# Nanobody substitutions against a Streptomyces DUF3846 protein

The nanobody covered a helix near the C-terminus of its target, a DUF3846 domain-containing protein from Streptomyces, along with the tail after that helix and a neighbouring strand. All structures here were predicted, and every binding outcome was computed from them rather than measured.

Target sequence: MRIMTVTPTDVVYEVHSADATSLTTLQAECGGPVEAISLTADRVMWVHEDGKSLGQPFNRRATAALKAAGRAFPGDWIAGTAVITGRKGPETTSLTDEQLARTYQDLAIR

Starting nanobody: EVQLVESGGGLVQAGGSLRLSCVASGITLGDNANAWYRQPPGNERDWVATIFLSATVYADSVKGRFTVSRDNAKNTLYLQMNSLEPEDTATYYCWDFFADIWGQGTLVTVSS

Predicted structure:
């Protein structure tokens, strides 16, 4: 299983484990309870559900990915660490190589 | 010092082909995410194609006509452009996600 973590300090890394898509792993990466934001039909962004109220820092790369997916309202932004996963219907899935290629493109600030 | 150097641009008639190269020094392209972008005259840079590991993804406007590839032994990224149209006229740049750097660009002009 393979997911991607994006920190507000511009660190981008893949998490590889048998339980990478589990709620436990998503919560560990985001630092608490998470909420889901649909990016596309097959990719989801996970963030701390209270990140803004906890004062978590602005995540410029995750915000860029939200905008690239066309999901941002004017003034929307992402606080704290974000995790990107695959999706198949209601299931959270591993990221494919193609999904990772698109995700790297979405995280580009250029 | 990290550098990306694009080459292979030039003047070509519509329907023609060109192969662009991007040679990296100071970094290894390897398994990194690398991309081609283009800037049409008087416009913003547009994404063209990305390669990560063996996976490739393309902008809709070039899909089926352009192919991105990488030769790790030569530390070189390629863009094969076929069935060129005047709308493909642009300066083409290669880009590396982790180094977050651009090359100086190579101009492609497609005449009708």
């Amino acid at each position: 299983m393979r997911i991607m973590t994006v920190t507000p300090t511009d660190v981008v890394y893949e998490v590889h484990s048998a339980d990478a898509t589990s709620l436990t792993t998503l919560q560990a990466e985001c630092g608490g309870p998470v909420e889901a934001i649909s990016l596309t039909a097959d990719r989801v962004m996970w963030v701390h559900e209270d990140g803004k109220s906890l004062g978590q820092p602005f995540n410029r790369r995750a915000t860029a990915a939200l905008k690239a997916a066309g999901r941002a309202f004017p003034g929307d932004w992402i606080a704290g660490t974000a995790v990107i996963t695959g999706r198949k219907g209601p299931e959270t899935t591993s990221l494919t190589d193609e999904q990772l290629a698109r995700t790297y493109q979405d995280l580009a600030i250029r | 010092e990290v550098q990306l150097v694009e080459s292979g641009g030039g003047l070509v008639q519509a329907g023609g082909s060109l192969r662009l190269s991007c040679v990296a020094s100071g970094i290894t392209l390897g398994d990194n995410a690398n991309a081609w972008y283009r800037q049409p005259p008087g416009n913003e840079r547009d994404w063209v194609a990305t390669i990560f590991l063996s996976a490739t993804v393309y902008a809709d406007s070039v899909k089926g006509r352009f192919t991105v590839s990488r030769d790790n032994a030569k530390n070189t990224l390629y863009l094969q452009m076929n069935s060129l149209e005047p709308e493909d006229t642009a300066t083409y740049y290669c880009w590396d996600f982790f180094a977050d750097i651009w090359g100086q660009g190579t101009l492609v002009t497609v005449s009708s």

Numbering runs sequentially along each chain, without an antibody scheme. At the start, CDR2 lay along the target helix from Asp97 to Tyr104, while CDR3 reached target Val12 and the stretch from Tyr104 to Arg110. Each round was compared with the template, meaning the best design up to that point.

## Round 1: A55S and V57I

A55S with V57I was probably a neutral change for predicted binding, and neither was kept. In CDR2, Ala55 had rested on target Asp97 and Glu98, and Val57 on target Ala101 and Arg102. The pose shifted: Ser55 only grazed target Glu14, Ile57 met target Asp97, Leu100 and Ala101, and the binder's Trp47 moved along the helix. Gains and losses seemingly balanced.

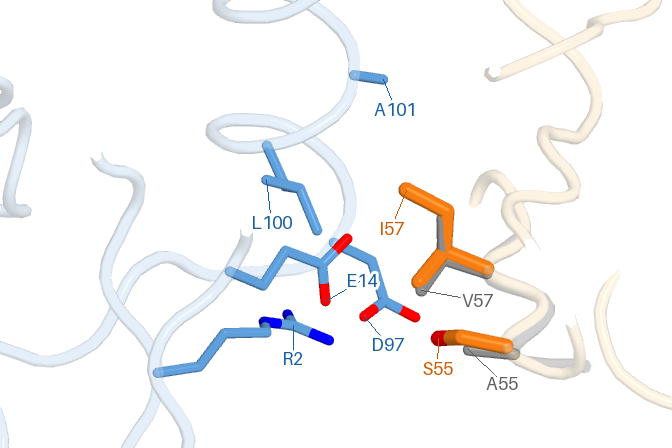
V57I and A55S near target Glu14, Asp97, Leu100 and Ala101, with the old binder laid onto the new pose, old side chains gray, new ones orange and target residues blue. Only one of the repeated predictions is pictured each time, with dashes for its possible hydrogen bonds; the description keeps to bonds found in a majority of the models.

## Round 2: F97E

In complex with the target, the F97E variant was predicted to lose much affinity and was dropped. Phe97 in CDR3 had nestled against target Val12, Tyr104 and Leu107. With glutamate, no reliable pose emerged, plausibly because this nonpolar patch offers little to compensate for burying a charge.

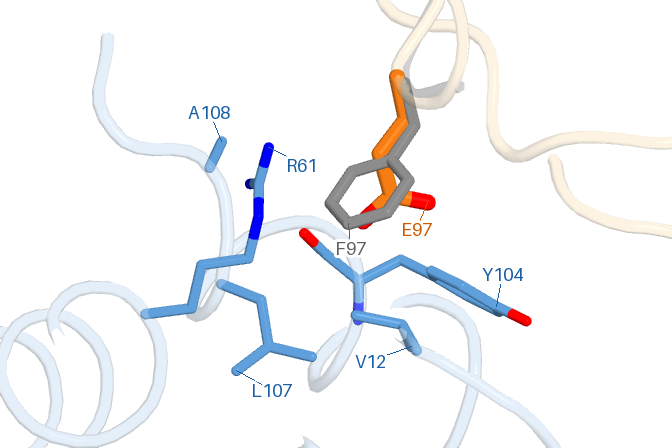
F97E laid onto the earlier design's pose, near target Val12, Tyr104 and Leu107.

## Round 3: N32R

N32R was a predicted improvement and entered the template. Neither asparagine nor arginine at this CDR1 position touched the target consistently. The binder's Phe52 gained contact with target Asp97, but the contacts did not explain how arginine helped.

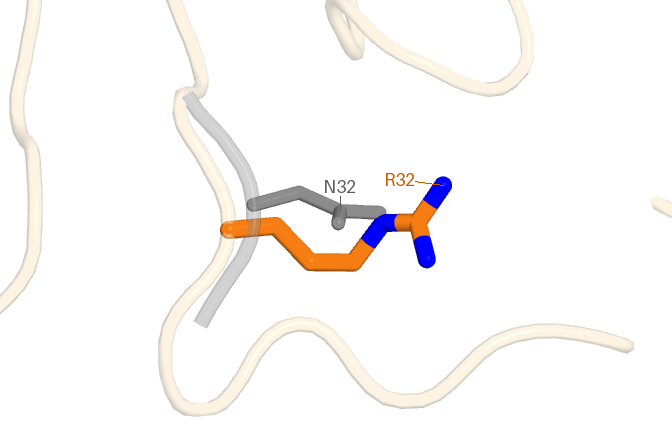
N32R, with no target residue close enough to be drawn.

## Round 4: T56G and F98Y

The predicted affinity of the T56G and F98Y variant came out ahead, and both were carried forward. Position 56 in CDR2 had no steady contact before or after. In CDR3, Tyr98 kept the ring contact that Phe98 had made with target Tyr104, and added hydrogen bonds to that residue and to the backbone of target Val12. The binder's Thr50 and Phe97 also gained packing, while its Lys63 approached the similarly charged target Arg102. The new hydroxyl is an appealing explanation, but neither substitution was tested alone.

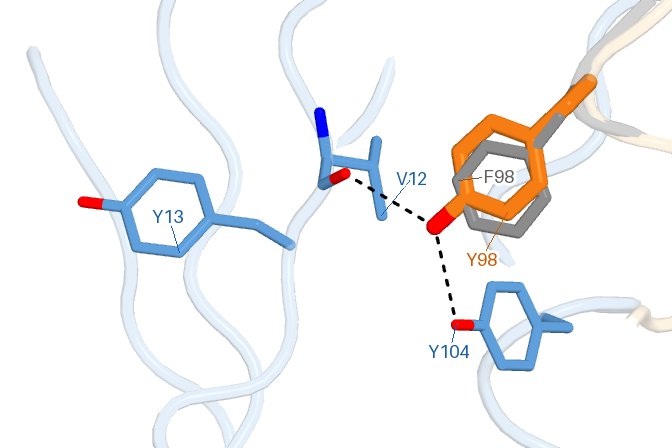
F98Y beside target Val12, Tyr13 and Tyr104.

## Round 5: G30E

G30E probably made no difference to predicted binding and was not kept. This CDR1 position had no lasting target contact with either residue, so the added charge apparently found no partner.

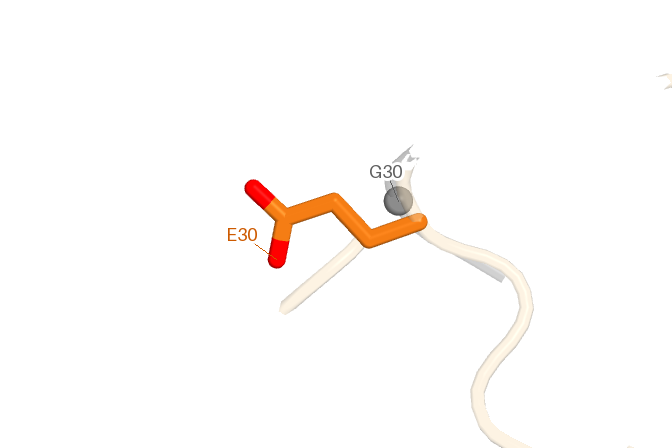
G30E, with no target residue within drawing range.

## Round 6: N34S

The N34S variant was affinity-neutral in the modelled complex, leaving the template unchanged. Neither polar side chain engaged the target from this CDR1 site. The binder's Phe52 picked up target Glu14, without evident benefit.

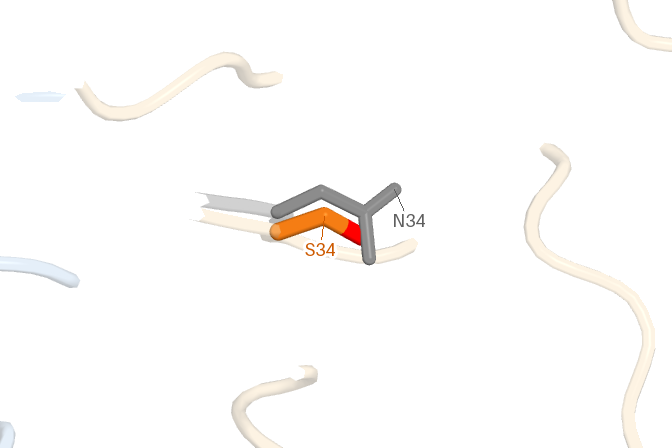
N34S, with no target residue near enough to show.

## Round 7: F52N

F52N was a large predicted setback and was discarded. Phe52 in CDR2 had covered target Leu100, Ala101 and Tyr104. Asn52 instead hydrogen-bonded to target Glu14 and Tyr104, and the pose shifted, separating the binder's Trp47 from target Gln105 and its Tyr37 from target Arg110. Polar bonds apparently could not replace a broad ring on this nonpolar helix face.

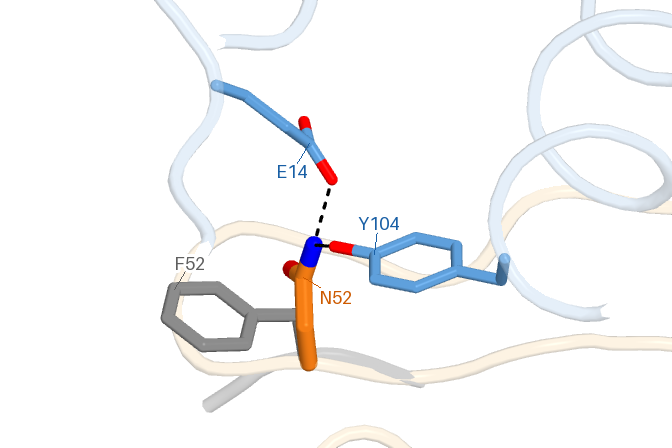
F52N near target Glu14 and Tyr104, with the old binder laid onto the new pose.

## Round 8: Y58P

Against the template, Y58P came out behind in predicted affinity and was rejected. Tyr58 in CDR2 had only brushed target Arg102, and proline lost that touch. The binder's Lys63 moved away from the same arginine and its Asp100 formed a salt bridge with target Arg110, both seemingly favorable. The cost may instead have come from proline's constrained backbone, which lacks an amide hydrogen.

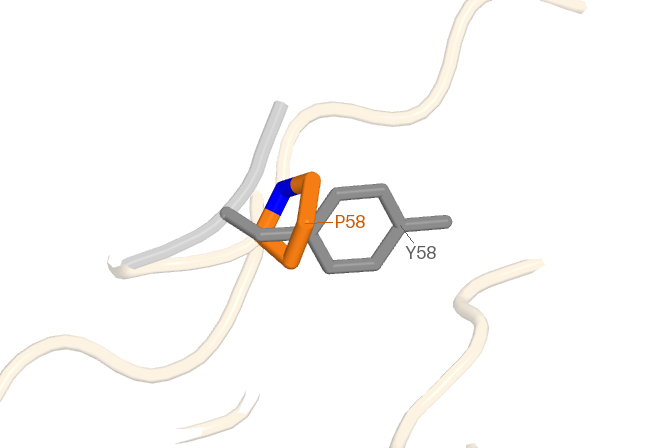
Y58P, with no target residue close enough to appear.

## Round 9: L53G

L53G probably gave a better binder, according to the prediction, and joined the template. Leu53 in CDR2 had pressed against target Asp97, which glycine scarcely reached. The binder's Phe52 gained target Glu14, Thr50 moved its packing from target Gln105 to Ala101, and Asp100 paired with target Arg110. Removing a greasy side chain from beside a carboxylate may have let the loop settle.

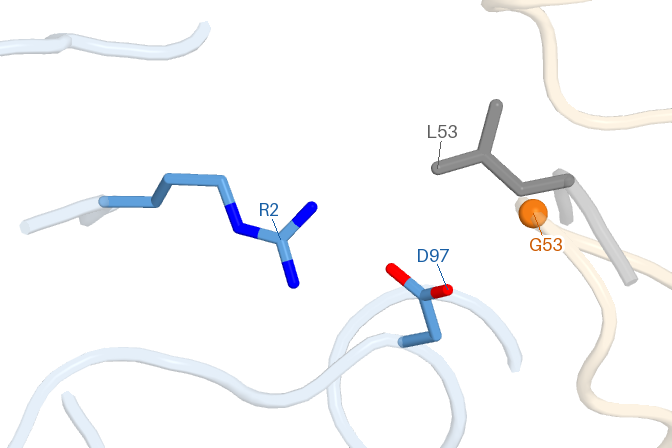
L53G near target Arg2 and Asp97.

## Round 10: F97L

In the modelled complex, F97L reduced affinity sharply and was not kept. Phe97 had spanned target Val12, Tyr104, Leu107 and Ala108, whereas leucine reached only Tyr104. The binder's Tyr98 also lost its hydrogen bond to the target Val12 backbone, and its Tyr37 left target Arg110. Together with F97E, this suggested that the site needs the ring's size and shape as well as its hydrophobicity.

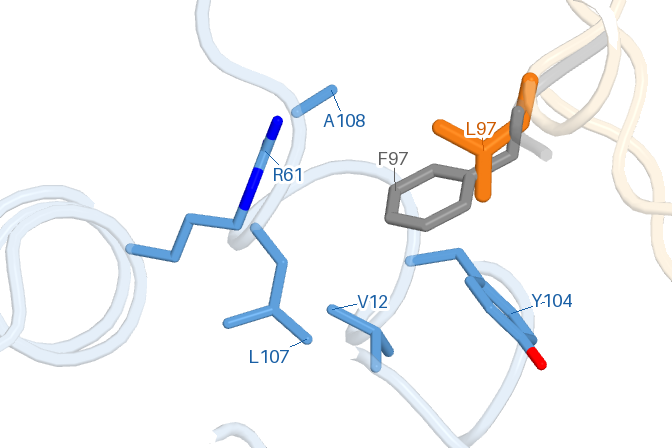
F97L among target Val12, Tyr104, Leu107 and Ala108.

## Round 11: A33Y

A33Y amounted to a major predicted setback and was dropped. The methyl group of Ala33 in CDR1 had sat against target Tyr104. With tyrosine, the complex could not be placed with confidence, probably because there was no room for a ring.

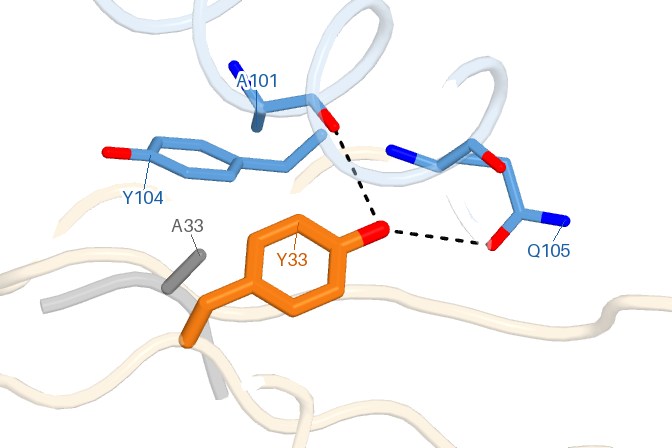
A33Y near target Ala101, Tyr104 and Gln105.

## Round 12: A33Y and V57M

The computed affinity of A33Y with V57M fell far behind, so the template stood. Ala33 had touched target Tyr104, and Val57 target Ala101 and Arg102, but the variant had no dependable pose. Since A33Y alone had done the same, the effect of methionine remained unknown.

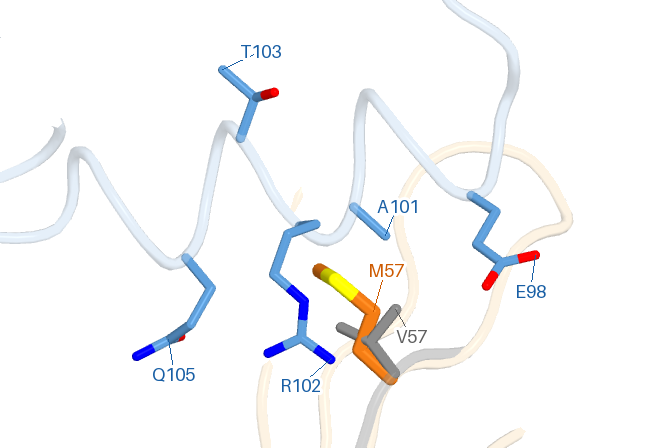
V57M laid onto the earlier design's pose, near target Glu98, Ala101 and Arg102.

## Round 13: I51F and Y58T

I51F with Y58T was probably neutral for predicted binding, and neither was retained. In CDR2, Phe51 lost the faint touch of Ile51 on target Ala101, while Thr58 skimmed target Arg102 as tyrosine had. The binder's Ser54 gained hydrogen bonds to target Asp97, without net benefit.

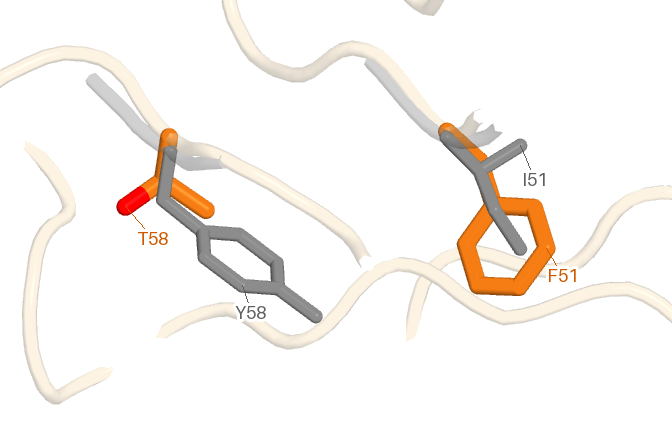
Y58T and I51F, with no target residue close enough to be drawn.

## Round 14: V57S and Y98G

V57S with Y98G was strongly affinity-reducing in the model and was discarded. Serine replaced the nonpolar valine against target Ala101 and Arg102, while glycine removed the side chain bridging target Val12 and Tyr104. No trustworthy pose remained, and either loss could have been responsible.

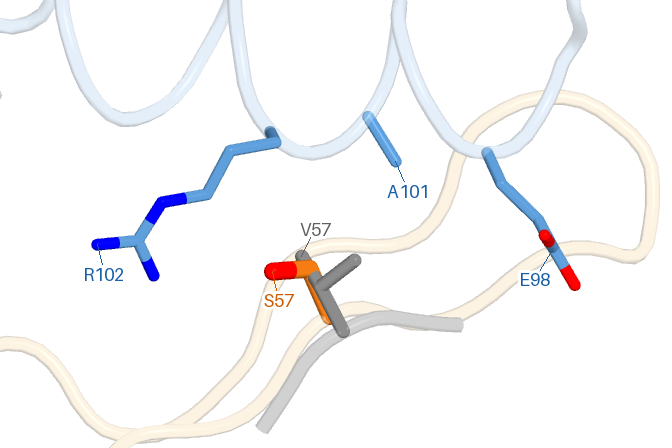
V57S near target Glu98, Ala101 and Arg102.

## Round 15: V57A and Y98F

V57A with Y98F was a large setback in the prediction, and both were dropped. Ala57 still touched target Ala101 and Arg102, and the binder's Trp47 and Tyr58 gained contacts with that arginine. Phe98 stayed against target Tyr104 but lost the hydrogen bonds and the packing with target Val12. This fitted a role for the hydroxyl, although the smaller residue at 57 may also have contributed.

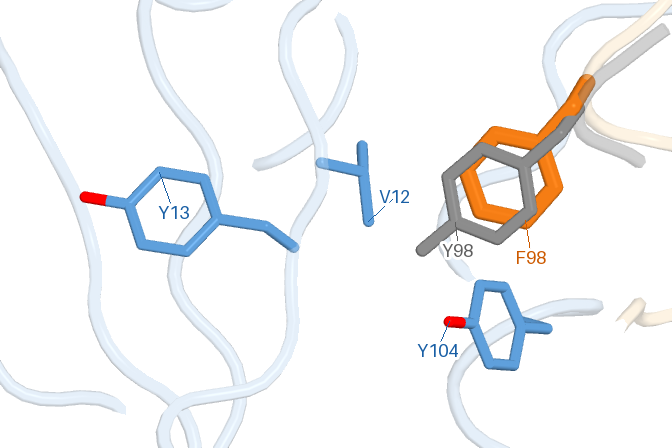
Y98F beside target Val12, Tyr13 and Tyr104.

## Round 16: Y58F

The predicted affinity of Y58F came out even with the template, which was retained. Phenylalanine grazed target Arg102 just as tyrosine had, so this CDR2 hydroxyl appeared dispensable.

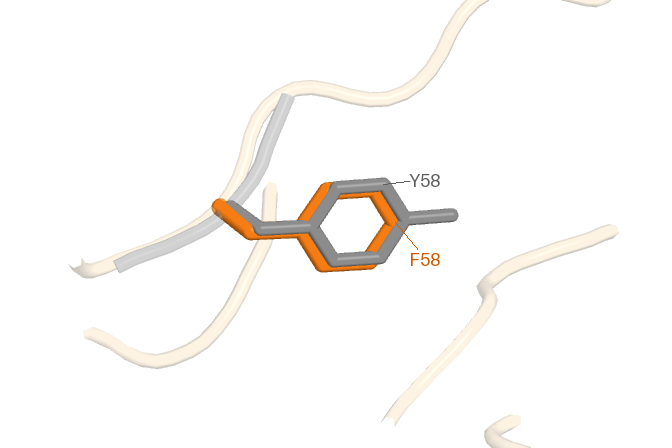
Y58F, with no target residue within drawing range.

## Round 17: T50Y

T50Y probably gave a much worse binder, by the prediction, and was rejected. Thr50 in CDR2 had fitted against target Ala101 and hydrogen-bonded to target Gln105. Tyrosine left the pose unresolved, likely because its ring was too bulky so close to the helix.

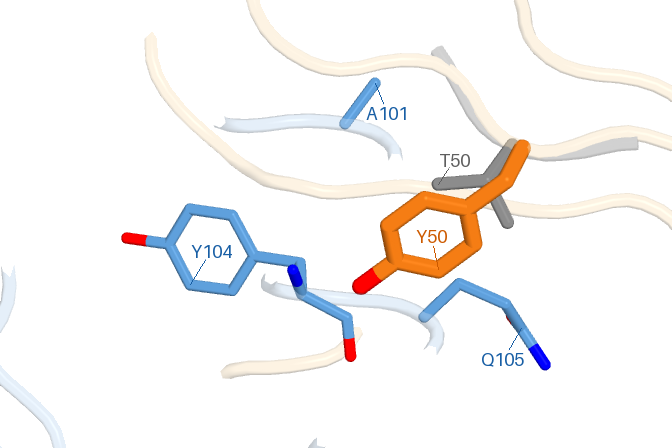
T50Y laid onto the earlier design's pose, near target Ala101, Tyr104 and Gln105.

## Round 18: W95F

In the predicted complex, W95F lowered affinity greatly and was not kept. Trp95 in CDR3 had lain against target Ala108 and Arg110, which phenylalanine did not reliably reach. The binder's Phe97 also lost target Val12, Leu107 and Ala108, suggesting that the larger indole helped seat the whole loop.

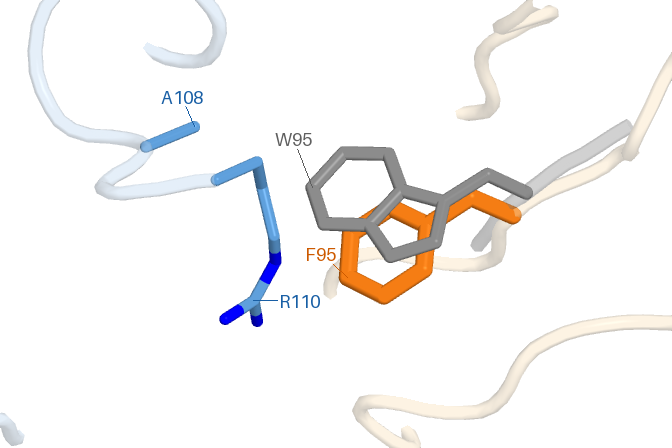
W95F near target Ala108 and Arg110.

## What this target wants from a binder

The best design was the template from round 9, carrying N32R, L53G, T56G and F98Y. It was predicted to bind far better than the start, with a confidently modelled interface.

Final nanobody: EVQLVESGGGLVQAGGSLRLSCVASGITLGDRANAWYRQPPGNERDWVATIFGSAGVYADSVKGRFTVSRDNAKNTLYLQMNSLEPEDTATYYCWDFYADIWGQGTLVTVSS

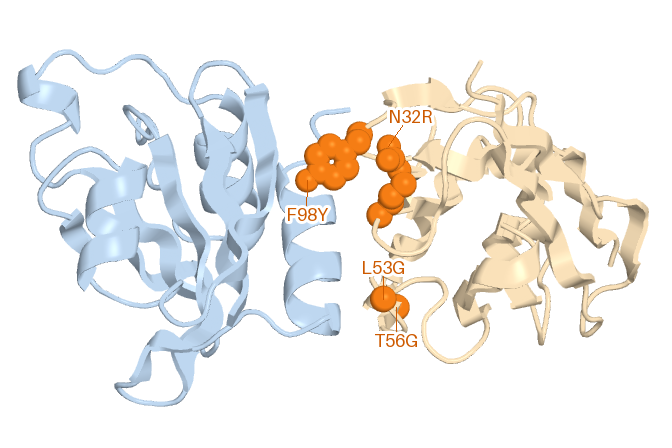
The final complex, with the target pale blue, the binder pale orange and side chains that differ from the start as orange spheres.

The predictions favored large aromatic side chains around target Tyr104 and its neighbours: Phe52 on the helix face, Phe97 across target Val12 and Leu107, and Trp95 against target Ala108 and Arg110. Tyr98 added hydrogen bonds to target Val12 and Tyr104, though its contribution was never isolated. The binder's Tyr37, Trp47 and Thr50 hydrogen-bonded to target Gln105, and its Asp100 paired with target Arg110.

Close to the helix, the models preferred small residues: alanine at binder position 33, threonine at 50 and glycine at 53. Arg32 helped for unexplained reasons, while positions 30 and 34 tolerated the changes tried. The predictions argued against shrinking the aromatics at 52, 95 and 97, making 52 or 97 polar, crowding 33 or 50 with a ring, and placing proline at 58.